Side-chain preferences of a nanobody against a pyridoxamine 5'-phosphate oxidase N-terminal domain-containing protein

A surface that mixes charged and nonpolar groups poses a problem of balance: a binder must cover the nonpolar atoms without leaving the polar ones deprived of both water and a partner. The site studied here, on a pyridoxamine 5'-phosphate oxidase N-terminal domain-containing protein, was of this kind, with acidic, basic and aromatic residues spread over helices, strands and loops.

The target sequence was: MSTNMTDDQRARLVQFLEPSRIVMVATIGRDGMPQMTPNWYFFDGDRVAISTTKDRVKYRNLSRDPRMTVCIASEPMAGDYVSISGSVFISDDDSIWPTTRSIIGRYTPLENADGMIERMKDEGRVILWLTPEKVTFRN

The starting nanobody (VHH) was: QLQLVESGGGLVQAGGSLRLSCTASGSVLSMGWFRQGPGKEREFVAVISWRSGSTYYVDSVKGRFTISRDNAKNTLYLQMNSLKSEDTAVYYCAAQRGESMMVKTYWGKGTRVTVSS

Folding the sequences together gives this model.
Amino acid sequence: MSTNMTDDQRARLVQFLEPSRIVMVATIGRDGMPQMTPNWYFFDGDRVAISTTKDRVKYRNLSRDPRMTVCIASEPMAGDYVSISGSVFISDDDSIWPTTRSIIGRYTPLENADGMIERMKDEGRVILWLTPEKVTFRN
Amino acid sequence: QLQLVESGGGLVQAGGSLRLSCTASGSVLSMGWFRQGPGKEREFVAVISWRSGSTYYVDSVKGRFTISRDNAKNTLYLQMNSLKSEDTAVYYCAAQRGESMMVKTYWGKGTRVTVSS
């Protein structure tokens, strides 16, 4: 259990993040300017998992500064949203593949997942594990 | 090259405690503990973000193990309480460091923990 989330915040996150929403990911650029991109995600009840590759700007930014903020909004009108800020731990070994499958399975038919996974194995794939340190809900 | 020096392993009876230490020779983004039991793959135990102090644990050790850091000594700790025979493993210190726009993971040589019943 993360020491940075209350049980109430965790329950709200589990409920809000269960739908396959799009996450907007912000990392800190070299000049201090945030760089933002959309991603798929998986929330395991404790951390937010995001898949990317080592050639992406967000990965390079995290090699200097492990802070990341994500914002996830309801569709279509963003009538509700959550912002999660925290620190990232990066996995790049074979332990990433079950997590990658969990992410993909939220957004694509499962029969397509094996083919997608196979193509990803040559791309320098990593998982960004965001540990929540501050969680802000729309009130 | 980042060097990691572990200590604190040993033989302990079930229900006992041990404290592991790991000192890093330079700056890190995060540090953590992994372990490898007999005939098993290396598994994640716990991690701490160096700047913020945020922690995360594998479920099997929650409430029994506490990861911590001393920034002044550049040292990572793992306090292991209520030890079980299942905790028997070689414990490895790991650190992540940013180098040339890449994140590199460094590993210690490991320290053996044996929990006897």

All structures were computed, and each change in binding reflects how a structure prediction model rated that variant's interface, not a measurement. Numbering runs sequentially along each chain and follows no antibody scheme. Each mutant was built from, and compared with, the best design up to that point, termed the baseline.

The Q96W substitution was predicted to be deleterious. The binder's Gln96 had rested against target Phe89 and hydrogen-bonded to the backbone of target Ile90. The mutant could not be placed reliably, but a bulky indole would probably struggle to reproduce the amide's hydrogen bond in the same space.

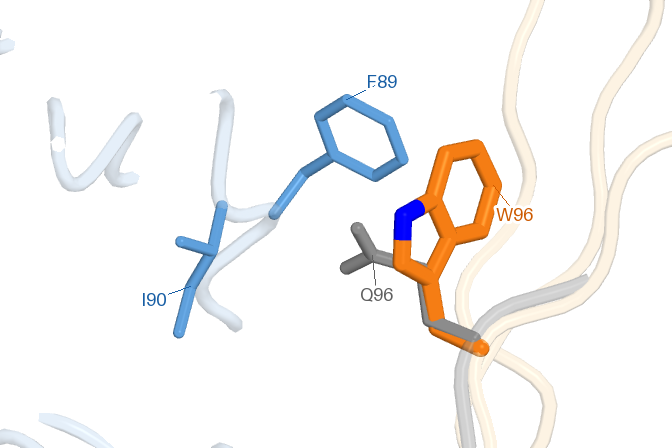
Q96W laid onto the baseline pose near target Phe89 and Ile90, with the old side chain gray, the new one orange and target residues blue. These views use one predicted model apiece and draw its polar contacts as dashes; the description keeps to bonds found in a majority of the models.

With V103L, predicted binding was weaker. The binder's Val103 had made a backbone hydrogen bond to target Tyr59 while nestling among that residue, Ser63 and Ile90. The leucine's position was uncertain; its greater reach may have held the main chain away from its partner.

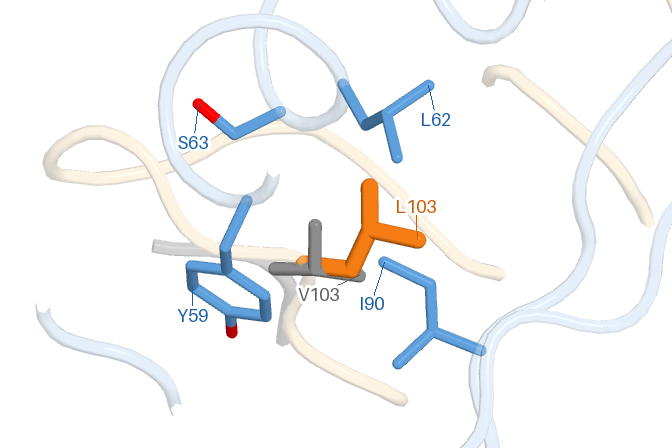
V103L overlaid on the baseline pose, with target Tyr59, Ser63 and Ile90.

The Y56D mutant underperformed in silico. The ring of binder Tyr56 had lain against target Asp46 and Arg47. No dependable arrangement emerged for the aspartate, which plausibly gave up that contact surface and brought a negative charge close to Asp46.

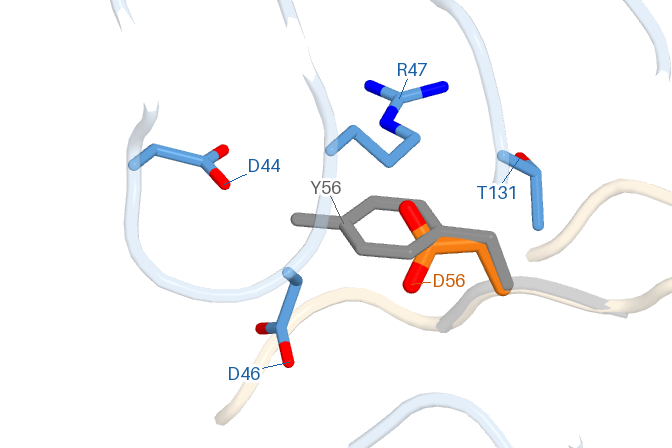
Y56D overlaid on the baseline pose, with target Asp44, Asp46 and Arg47.

At the same position, Y56H was expected to enhance affinity, and it entered the baseline. Histidine kept the contacts with target Asp46 and Arg47 and added a hydrogen bond to Arg47. Together with the aspartate result, this suggested a preference for a ring with a suitably placed polar atom.

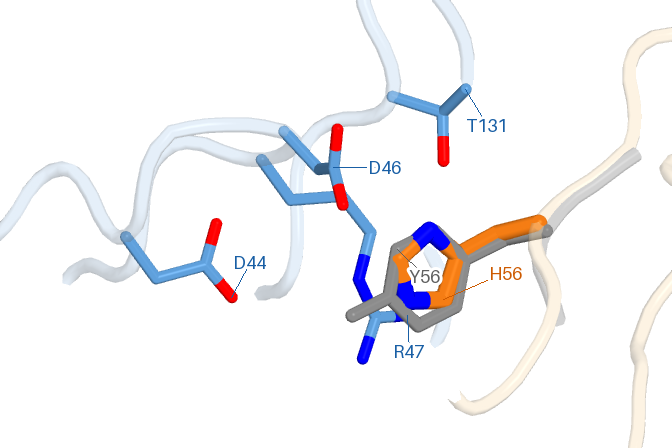
Y56H beside target Asp44, Asp46 and Arg47.

The predicted effect of V103Y was strongly negative. Valine's fit against target Tyr59, Ser63 and Ile90 gave way to a poorly defined complex. Both leucine and tyrosine had now fared worse than valine, consistent with limited room at this position.

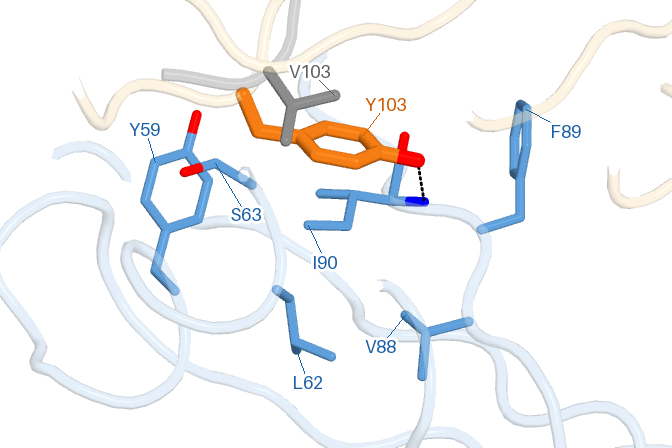
V103Y among target Tyr59, Ser63, Phe89 and Ile90.

M102E was expected to reduce affinity sharply. The binder's Met102 had leaned on target Lys54 and Tyr59. Glutamate might in principle pair with the lysine, but no trustworthy structure supported this. Methionine's flexible, nonpolar chain probably suited these neighbors better than a carboxylate, which is costly to strip of water.

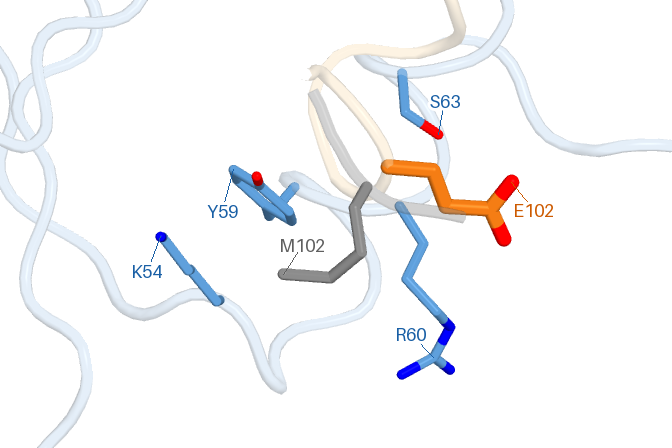
M102E overlaid on the baseline pose, with target Lys54 and Tyr59.

The double mutant carrying V47T and G53L underperformed by a wide margin in silico. In the binder, Val47 had contacted target Phe89, whereas Gly53 had no persistent partner, and neither replacement was located with confidence. A hydroxyl beside the aromatic ring or the loss of glycine's backbone freedom could have been responsible, but the two were not separated.

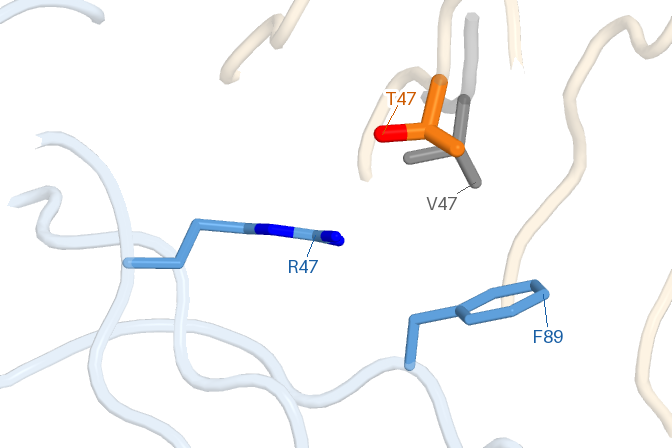
The V47T substitution of the double mutant, with target Arg47 and Phe89.

For S52L, predicted binding was much weaker. The hydroxyl of binder Ser52 had hydrogen-bonded to target Ser87 and Glu133. A leucine side chain can make neither bond, which offered a likely explanation, although the mutant's geometry remained unsettled.

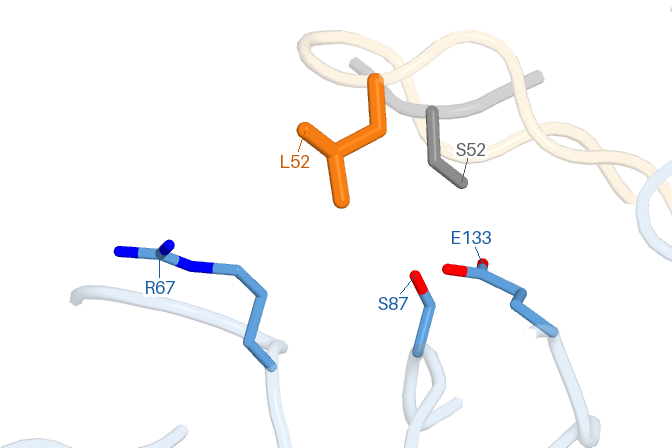
S52L near target Arg67, Ser87 and Glu133.

G98L was predicted to be highly deleterious. The binder's Gly98 had only grazed target Ser63, and the mutant had no reliable binding mode, so contacts explained little. The loop may have lacked room for a side chain or needed a conformation that favors glycine.

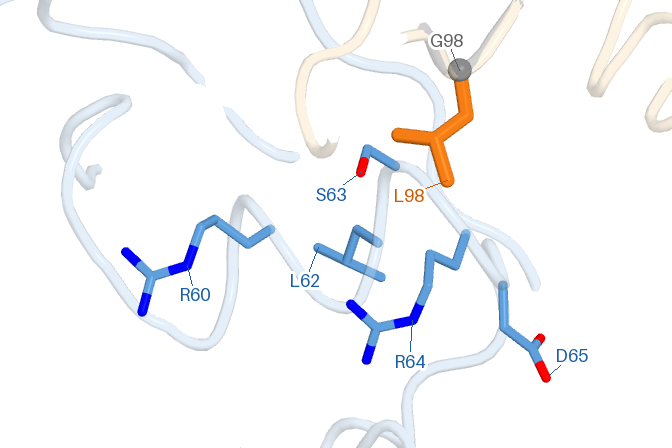
G98L overlaid on the baseline pose, with target Arg60, Ser63 and Arg64.

Combining L29A with S52N had a large negative predicted effect. Binder Leu29 had covered target Ser63 and Pro66, while binder Ser52 had bonded to target Ser87 and Glu133. The new contacts could not be established. Alanine would offer less nonpolar surface, and asparagine would shift the hydrogen-bonding atoms outward, so either substitution might have contributed.

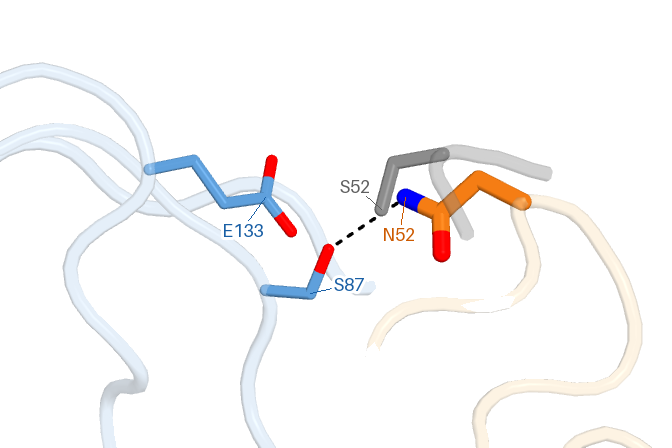
The S52N substitution of the double mutant, with target Ser87 and Glu133.

The S49F mutant outperformed the baseline in silico and was carried forward, retaining Y56H. Binder Ser49 had formed a hydrogen bond with target Ser87; phenylalanine instead spread across target Ser87, Val88, Phe89 and Thr131. Covering this strand surface with a broad ring apparently more than repaid the lost bond.

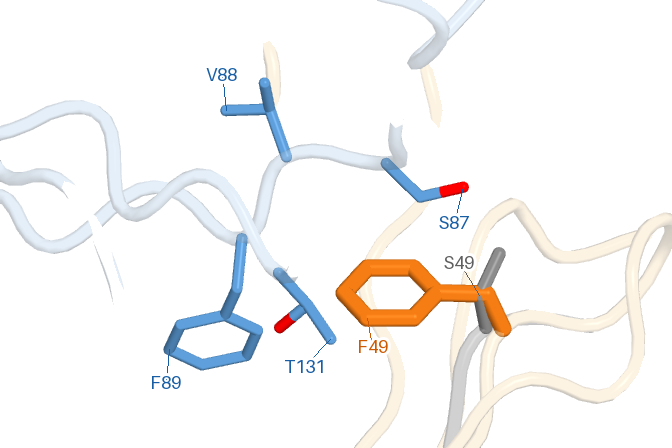
S49F with target Ser87, Val88, Phe89 and Thr131.

S54T was expected to reduce affinity greatly. The binder's Ser54 had sat against target Glu133 and hydrogen-bonded to it. Threonine retains the hydroxyl, yet the mutant could not be positioned with any certainty. Its extra methyl group may have crowded the contact or turned the hydroxyl away.

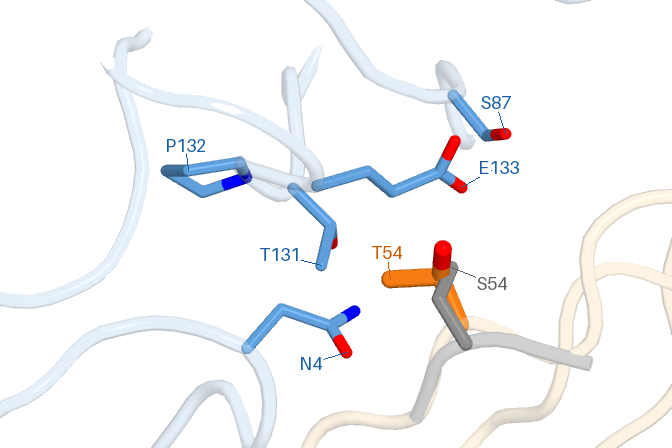
S54T overlaid on the baseline pose, with target Asn4, Thr131 and Glu133.

Together, S30A and M101N were predicted to be beneficial, and both joined the baseline. Binder residue 30 only brushed target Phe89, whether serine or alanine. Binder Asn101 preserved methionine's contact with target Arg60 and added hydrogen bonds to target Arg30 and Arg64. Elsewhere, binder Leu29 and Gln96 gained packing against target Ser63 and Ile90, respectively. An amide oxygen is a natural acceptor for arginine, making the new bonds a plausible cause, but neither substitution was tested alone.

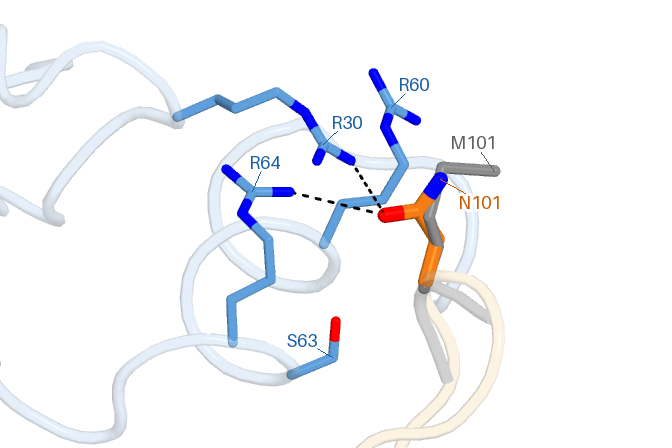
The M101N substitution of the double mutant, with target Arg30, Arg60 and Arg64.

Predicted binding became far weaker with Q96L. Binder Gln96 had been touching target Phe89 and Ile90 and bonding to the latter's backbone, whereas leucine found no well-defined placement. As with tryptophan, the result suggested that hydrophobic surface could not stand in for the amide.

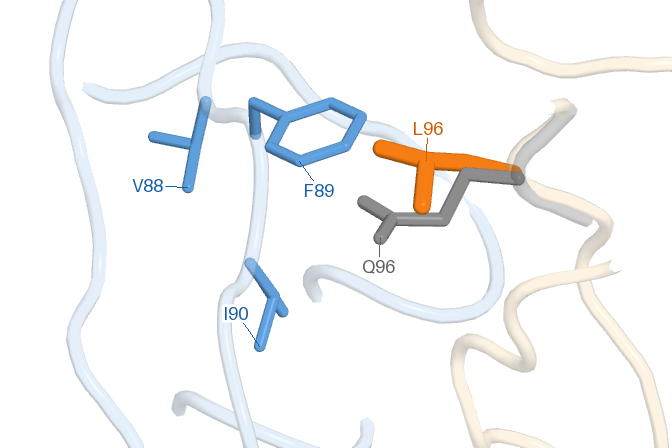
Q96L overlaid on the baseline pose, with target Val88, Phe89 and Ile90.

S52L, introduced this time into the updated baseline, underperformed in silico. Binder Ser52 had been hydrogen-bonded to target Glu133, and leucine instead settled against target Arg67. That contact seemingly did not compensate for the missing hydroxyl, in keeping with the earlier leucine result.

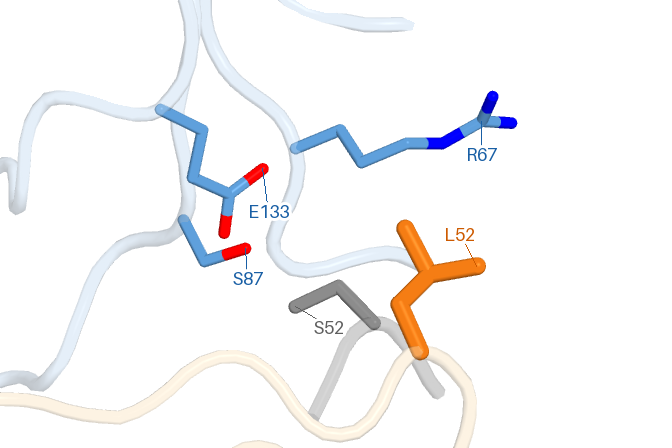
S52L in the updated baseline, with target Arg67, Ser87 and Glu133.

The best design overall carried S30A, S49F, Y56H and M101N. Its interface was modelled with confidence, and its predicted binding was far stronger than that of the starting nanobody.

Its sequence was: QLQLVESGGGLVQAGGSLRLSCTASGSVLAMGWFRQGPGKEREFVAVIFWRSGSTHYVDSVKGRFTISRDNAKNTLYLQMNSLKSEDTAVYYCAAQRGESNMVKTYWGKGTRVTVSS

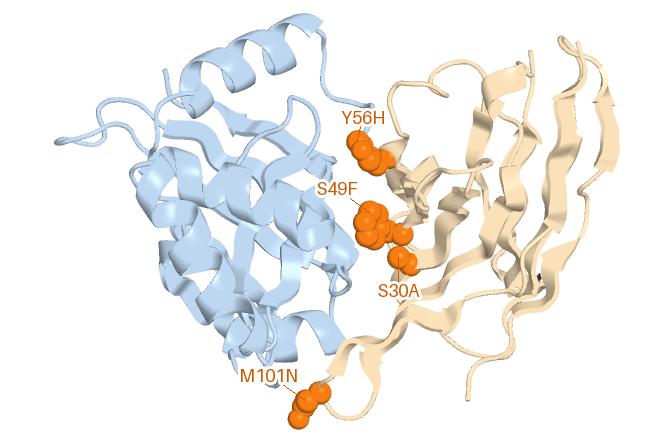
The whole final complex, with the target pale blue, the binder pale orange and side chains that differ from the start shown as orange spheres.

Taken together, the predictions favored a binder that covered the target's nonpolar surface and matched the surrounding polar groups closely. On the strands, binder Phe34, Val47 and Phe49 gathered around target Phe89, while the amide of binder Gln96 reached the backbone of target Ile90. Around the helix bearing target Tyr59 and Ser63, the favored binder residues were hydrophobic: Leu29, Met102 and a compact Val103. The target's charged residues were best met by polar partners, namely small serines at binder positions 52 and 54 for Glu133, histidine at 56 for Arg47 and, with the caveat that it was tested only alongside S30A, asparagine at 101 for Arg30 and Arg64. Binder Arg51 and Lys62 formed salt bridges with target Asp65 and Asp46, respectively, but were never varied.

The predictions disfavored acidic side chains at binder positions 56 and 102, larger residues at 52, 54, 98 and 103, and hydrophobic replacements for Gln96. Added bulk was favored at position 49, where a ring could lie across the target's strands, but not where a small residue or a specific hydrogen bond already appeared to fit closely.